The starting design was a 126-residue nanobody modelled against ribosomal protein L6 from the Chlorella clade.

Target sequence: MKSKLHHHLFQIPDMVTIEKKNHLLQFSGPLGHTYFNLNKMDPKGLGGISVNQEKNQLELLSSSKSFFGLFKKLIENKIIGVTRGFLVYLKIVGIGYRASLDNDNLLIKLGYSHDLIYRIPSSIKLFLLDPTVICIFGIDKNQTTQIAAKIRNLRRPSPYKGKGIRLVNEQILLKQGKKK

Starting nanobody: EVQLVESGGGLVQAGDSLRLSCTASGRLSRHHAVAWFRQAPGKEREFVSVIVPSFGWTDYADSVRGRFSISADSAKNTVYLQMNSLKPEDTAVYYCAVAQIIDGLYYDDPEEFEHWGQGTQVTVSS

Structure prediction before any mutation:
């Protein structure tokens, strides 16, 4: 019955600069720049955002609890992205399965008749800890996880043998059926 | 300390428009919300509209949505309530009030508001 207006104040790290220009909320830090398009993210105008550059503070205001929680997390992710970045690990499982790098291409041997090639976008950094561990790094959480998913989908782990590309800490439920 | 003065009330016919003003004597901070409430004879004080001028955020009671519009002029330290398509049911004493948004605000609850104006009468005849 009662309507509540939620409020949160972010104290921004000294190494991060936040700027609101019209409908864009831009985050700048040691690793680069990223932004929200507020017209895309909040088309109904459910949130209010105010930037105080003198105190390096960002304030979020909303009567929608679900939007408030979501947008709060999105702001946190932008700050993390431009300061520390996002790192995703993939593990290649299977005898003879391995990866190598050739310039801007990730080459993967996965038991198919040909090598699989994934062209690495310039917006992320990809490197190998060893031929079976792929590291994907970026400042945009959504892009980084999407690229990891695309690479994982080159060979998803089989429920029978567990061979393939998996996220670190992904559990594979092996089927108990006939075992043959 | 903030003191509030309402003006602009009066007697009008159904379908007419009125604009109420609420002028603050003290400076409103960036964390103030300004709301309009109304009280009809024999009824409890009810929420009409709210604005947080620093954020440009507004809301309205369902009974007035689409007919009333709230705005602010920060240079004049004044909040306006434009009331269009008035109905006899809108007859009430209209009050403006201020509250802080820090730590959240139940903006349709009169008990949340710290300072009140003396009210201005709006009467809408058939």
């Amino acid at each position: 019955m009662k309507s509540k207006l939620h409020h949160h104040l972010f104290q921004i790290p000294d190494m991060v600069t936040i700027e609101k220009k019209n409908h864009l909320l831009q985050f700048s830090g040691p690793l680069g720049h990223t932004y929200f398009n507020l017209n895309k993210m909040d088309p109904k105008g459910l949130g209010g955002i105010s930037v105080n550059q003198e105190k390096n503070q960002l304030e979020l205001l909303s009567s929608s609890k679900s939007f408030f929680g979501l947008f709060k997390k999105l702001i946190e992710n932008k700050i993390i992205g431009v300061t520390r970045g996002f790192l995703v690990y993939l593990k290649i499982v299977g005898i003879g399965y391995r990866a190598s790098l050739d310039n801007d291409n990730l080459l993967i041997k996965l038991g198919y008749s040909h090598d699989l090639i994934y062209r690495i976008p310039s917006s992320i950094k990809l490197f190998l800890l060893d031929p079976t561990v792929i590291c994907i790094f970026g400042i945009d959480k959504n892009q980084t996880t999407q690229i990891a998913a695309k690479i994982r989908n080159l060979r998803r782990p089989s429920p029978y043998k567990g061979k393939g590309i998996r996220l670190v800490n992904e559990q594979i439920l092996l089927k108990q059926g006939k075992k043959k | 300390e903030v003191q509030l003065v309402e003006s602009g009330g009066g007697l009008v016919q159904a379908g007419d428009s009125l604009r109420l003003s609420c002028t603050a004597s003290g400076r409103l901070s960036r964390h103030h919300a300004v709301a309009w409430f109304r009280q009809a004879p024999g009824k409890e004080r009810e929420f009409v509209s709210v604005i947080v001028p620093s954020f440009g955020w507004t809301d309205y009671a369902d009974s007035v949505r689409g007919r009333f519009s709230i705005s602010a002029d920060s240079a004049k330290n004044t909040v306006y309530l434009q009331m269009n398509s008035l109905k006899p049911e809108d007859t009430a004493v209209y009050y403006c009030a201020v509250a802080q948004i820090i730590d959240g605000l139940y903006y349709d609850d009169p008990e949340e508001f710290e300072h009140w104006g003396q009210g201005t009468q709006v009467t809408v005849s058939s």

Residues are numbered sequentially along each chain, not by an antibody scheme, and belong to the nanobody unless marked as the target's. The structures and binding outcomes here are all predictions, with no affinity measurements behind them.

CDR3 lay along the target's N-terminal segment, where L105 and Y107 made backbone hydrogen bonds with target L5 and S3, and D109 formed a salt bridge with target K2. In CDR2, F55 rested on target G48, I49, S50, E59 and L61, and W57 on target L5 and L61. From CDR1, R30 and H31 reached target E59.

The Q100N mutant was predicted to bind about as well as the starting design, which remained the parent sequence. Neither amide held a steady target contact, so shortening this CDR3 side chain had little to disturb.

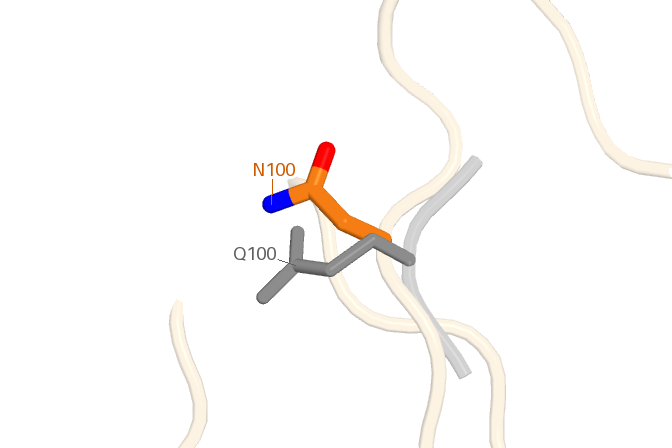
Q100N, with no target residue near enough to draw; close-ups show old side chains gray, new ones orange and target residues blue. The close-ups each come from a single predicted structure, whose polar contacts are dashed; only those that persist from model to model count as bonds in the text.

R30T was expected neither to help nor to hurt. Arginine had made a hydrogen bond to target S50 and a salt bridge with target E59, and the short threonine kept neither. Those bonds apparently added little, perhaps because water competes well for such polar groups.

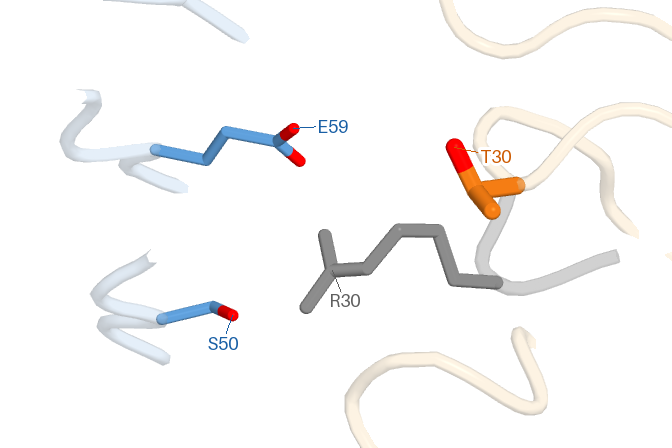
R30T with target S50 and E59.

F55D/L105A/D108E was predicted to weaken binding severely. The mutant could not be placed reliably, so its contacts were unknown. Putting aspartate beside target E59 and hydrophobic L61 may have been costly, but the backbone partner of target L5 and the aspartate bonded to target S3 changed too, leaving the blame unassigned.

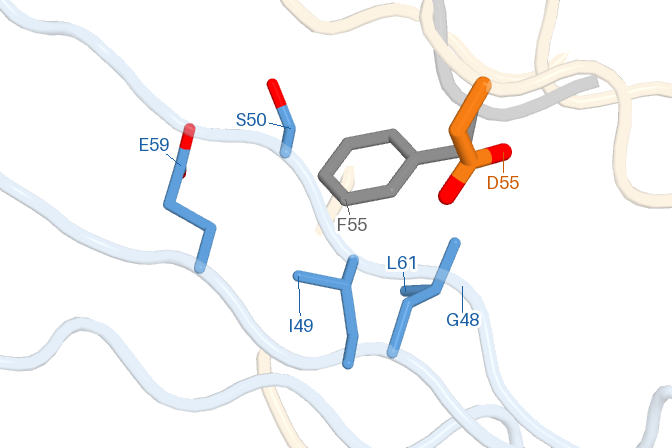
F55D laid onto the parent's pose, with target G48, I49, S50, E59 and L61.

With Y106W, predicted binding hardly moved. Tyrosine in CDR3 had lain against target K2 and K4, and tryptophan also touched target S3. Either ring could plausibly cover the lysines' hydrocarbon stems, and the parent kept tyrosine.

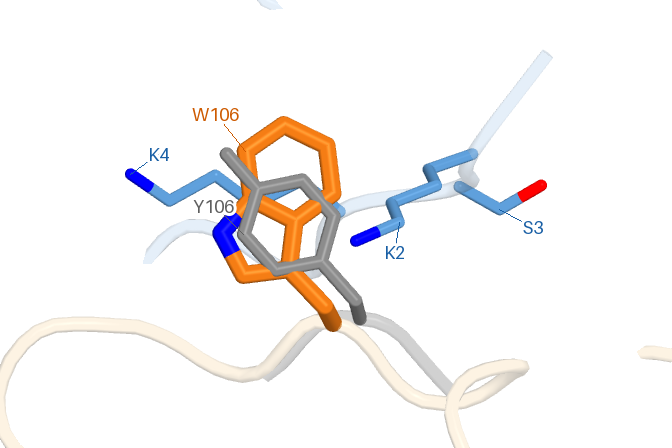
Y106W with target K2, S3 and K4.

R30S left expected binding essentially unchanged. Like threonine, serine lost the bonds to target S50 and E59, again suggesting that they were dispensable.

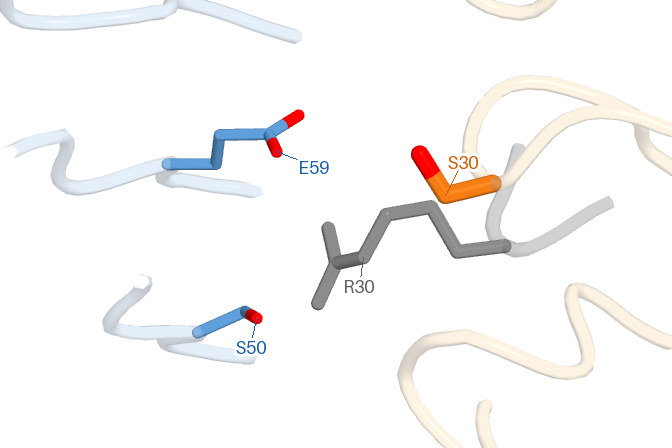
R30S with target S50 and E59.

R30H was also predicted to bind much like the parent. Histidine offered a single hydrogen bond to target E59 in place of arginine's interactions. Since keeping a link to that glutamate did no better than losing it, R30 stayed.

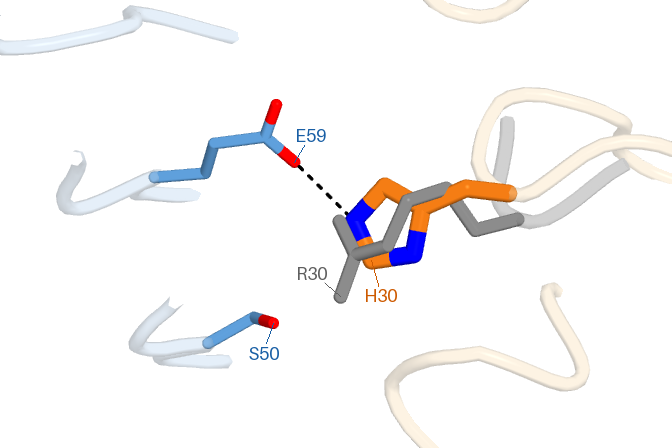
R30H with target S50 and E59.

The R30K/F55W/W57Y mutant was predicted to bind far more weakly. No dependable pose emerged. Given the tolerance at position 30, the resized CDR2 rings, which had both rested on target L61, were the likelier cause, though neither replacement was isolated.

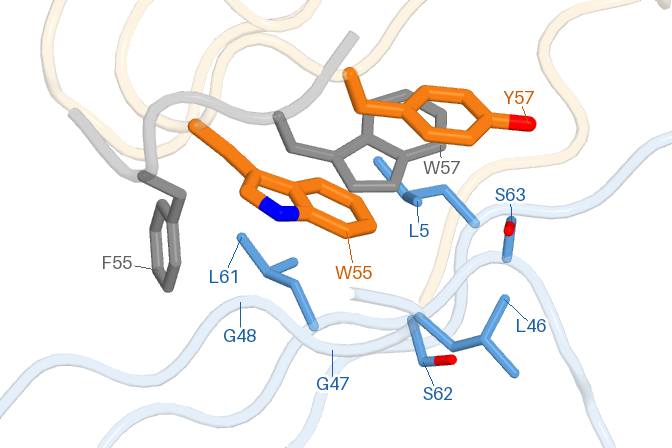
F55W/W57Y with target L5, L46, G47, G48, L61, S62 and S63.

L105R made no real difference to predicted binding and was not kept. Arginine preserved the hydrogen bond with target L5, which uses only backbone atoms and so can survive a very different side chain. Elsewhere, CDR2 gained contacts with target L46, G47 and L60, while R30 lost target S50.

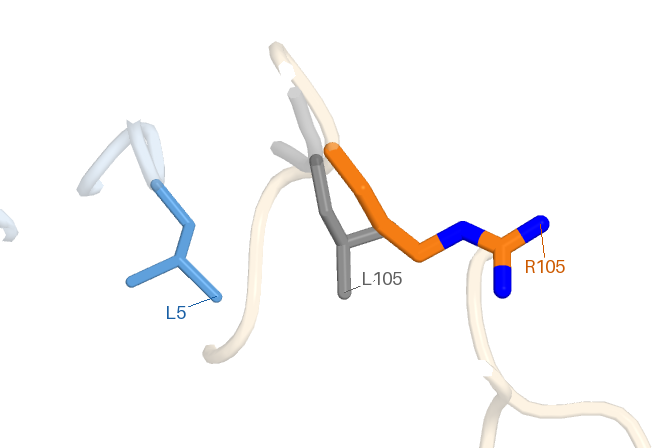
L105R with target L5.

For I101L, the predicted effect was neutral. This CDR3 position stayed against target L61 but traded target H7 for L5, a fitting neighbor for an aliphatic side chain. New contacts from D103, G104 and Y107, alongside the loss of R30's bond to target S50, brought no net benefit, and isoleucine remained.

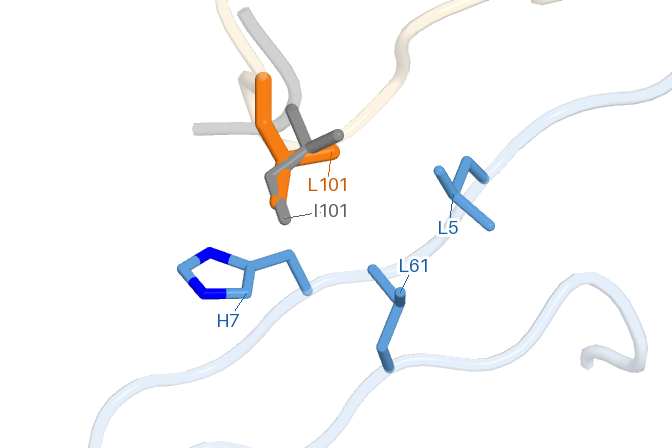
I101L with target L5, H7 and L61.

T58K/I102R/D103N was predicted to strengthen binding, and became the parent sequence. The replaced residues' own contacts did not explain this: position 58 had no steady partner before or after, positions 102 and 103 still only grazed target H7, and R102 also brushed target L5. CDR2, however, gained backbone bonding between F55 and target I49, while W57 bonded to the backbone of target L46 and met target G47. The loop may have settled better, although those W57 contacts had also appeared with L105R to no advantage. No single replacement could be credited.

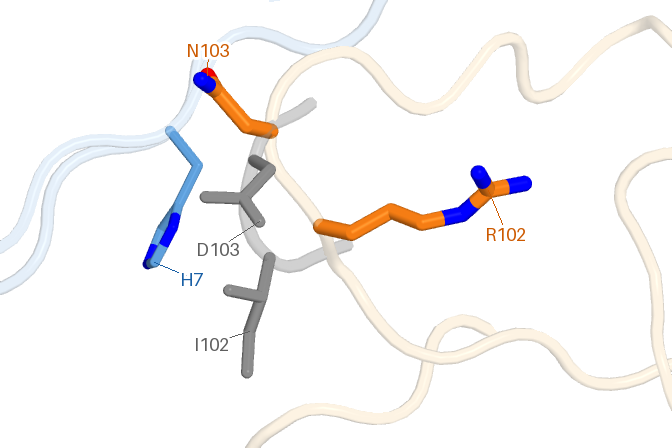
D103N/I102R with target H7.

Against this new parent, R30N/F55V/D109K was expected to hurt binding. The pose shifted. N30 merely brushed target K55, and V55 lost phenylalanine's contact with target E59 and its backbone bond to target I49. K109 gave up the salt bridge with target K2, while Y106 and D108 also lost that lysine and D108 its bond to the backbone of target S3. Both the smaller side chain at 55 and the charge reversal were plausible causes.

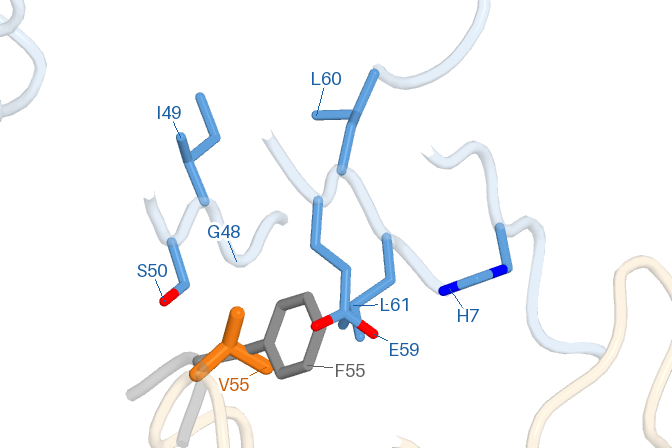
F55V with target H7, G48, I49, S50, E59, L60 and L61.

Predicted binding fell sharply with F55W/L105I/Y106M. The complex was too uncertain for contacts to be read. Tryptophan at 55 had now appeared in two heavy losses and may have been too bulky for phenylalanine's place on the target strands, but accompanying replacements confounded both cases.

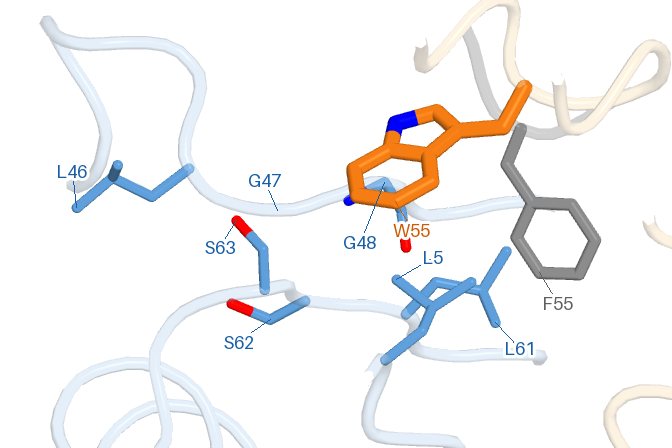
F55W with target L5, L46, G47, G48, L61, S62 and S63.

F55Y alone was predicted to weaken binding greatly. Tyrosine touched the same target residues and even added a hydrogen bond to target E59, but the backbone bond with target I49 vanished, as did W57's bond to target L46. Accommodating the hydroxyl probably nudged CDR2 out of position, at a cost the new bond could not repay.

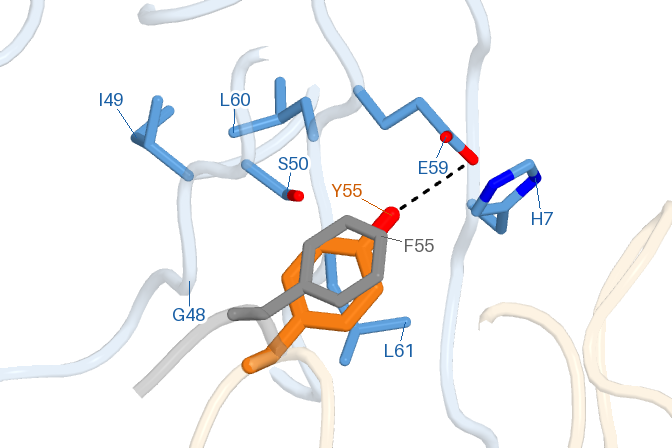
F55Y with target H7, G48, I49, S50, E59, L60 and L61.

Y107R was expected to hurt binding badly. Tyrosine had spanned target S3, K4, L5 and S63, whereas arginine retained only S3 and its backbone bond. Neighboring D108 also lost its packing on target K2 and S3 and its bond to that serine's backbone. The flat ring seemed to brace this stretch of CDR3 as a flexible, positive side chain near target lysines could not.

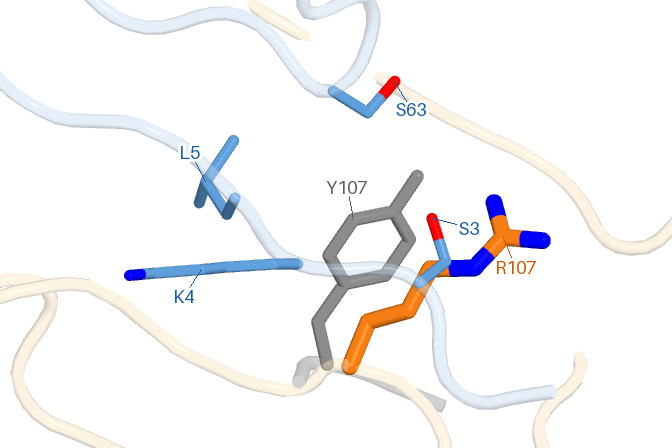
Y107R with target S3, K4, L5 and S63.

For W57T/L105K/Y107H, the prediction was much weaker binding. No trustworthy pose was found. All three original residues had rested on target L5, so stripping away that hydrophobic cover was a reasonable explanation, though each replacement's share was unknown.

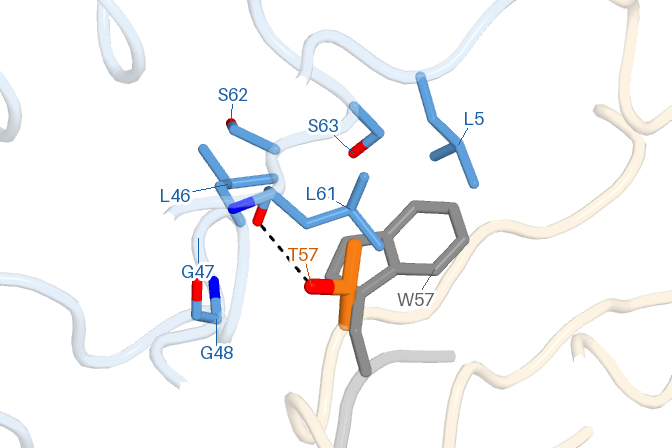
W57T with target L5, L46, G47, G48, L61, S62 and S63.

The L105W mutant was predicted to bind more tightly, and took over as the parent sequence. Like leucine, tryptophan bonded to the backbone of target L5 and packed against that residue, so the contacts alone did not explain the gain. Its broad ring may have covered the target leucine more fully. Arginine's neutral result on the earlier parent suggested that length alone was not enough.

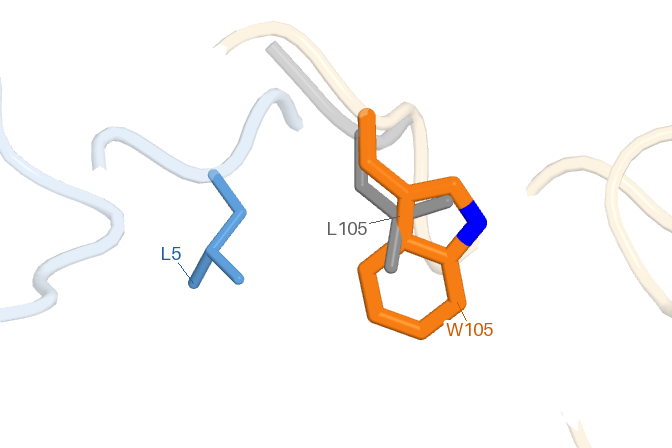
L105W with target L5.

F55Q/N103S/D108P was predicted to bind far more weakly than that parent. Glutamine bonded to target E59 but lost target H7 and I49, and W57 let go of target L46. S103 still touched target H7 but lacked asparagine's bond to its backbone. Proline, with neither a backbone NH nor a carboxylate, lost both hydrogen bonds to target S3, and target K2 slipped from positions 106, 108 and 109. Damage across both loops prevented singling out one replacement.

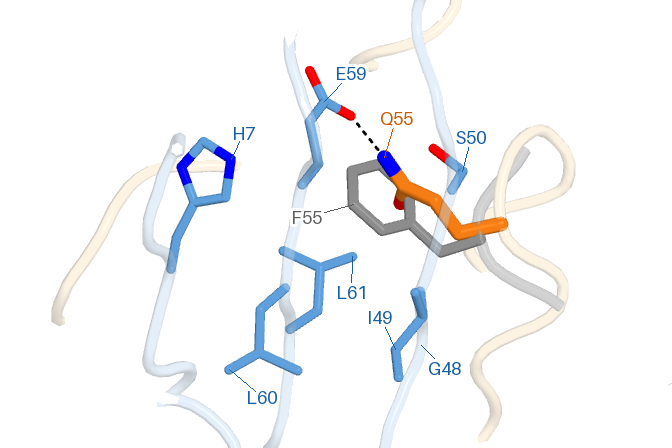
F55Q with target H7, G48, I49, S50, E59, L60 and L61.

The best design overall carried T58K/I102R/D103N/L105W. It was predicted to bind far more tightly than the start, with moderate confidence in its modelled interface.

Final nanobody: EVQLVESGGGLVQAGDSLRLSCTASGRLSRHHAVAWFRQAPGKEREFVSVIVPSFGWKDYADSVRGRFSISADSAKNTVYLQMNSLKPEDTAVYYCAVAQIRNGWYYDDPEEFEHWGQGTQVTVSS

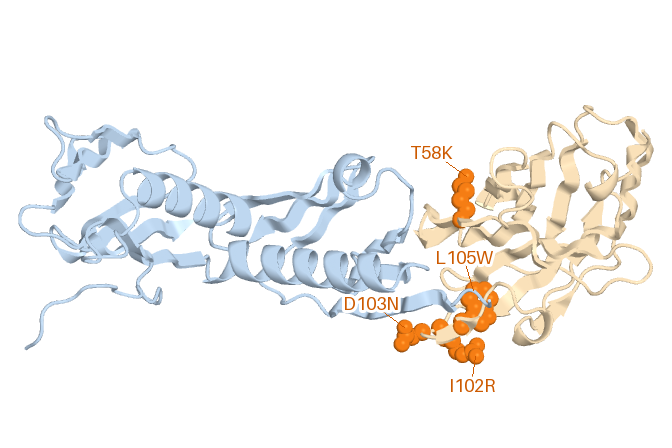
The final complex, with the target pale blue, the nanobody pale orange and side chains differing from the start as orange spheres.

The predictions favored a binder that gripped two neighboring parts of this target. On the strands around target G48 to S50 and L61, they favored phenylalanine at 55, bonded through its backbone to target I49. Every mutant that replaced it fared worse, although only tyrosine was tried alone. W57 accompanied it in the best design but was never tested separately.

Along target K2 to H7, they favored CDR3 backbone pairing supported by aromatic side chains: tryptophan at 105 against target L5, tyrosine at 107, and either tyrosine or tryptophan at 106. K58, R102 and N103 earned their place as a set. Acidic D108 and D109 near target K2 looked worth keeping, on evidence from combined replacements only, while positions 30, 100 and 101 tolerated the single replacements tried. The predictions argued against arginine at 107, against removing hydrophobic cover from target L5, and against disturbing F55 to gain a hydrogen bond to target E59.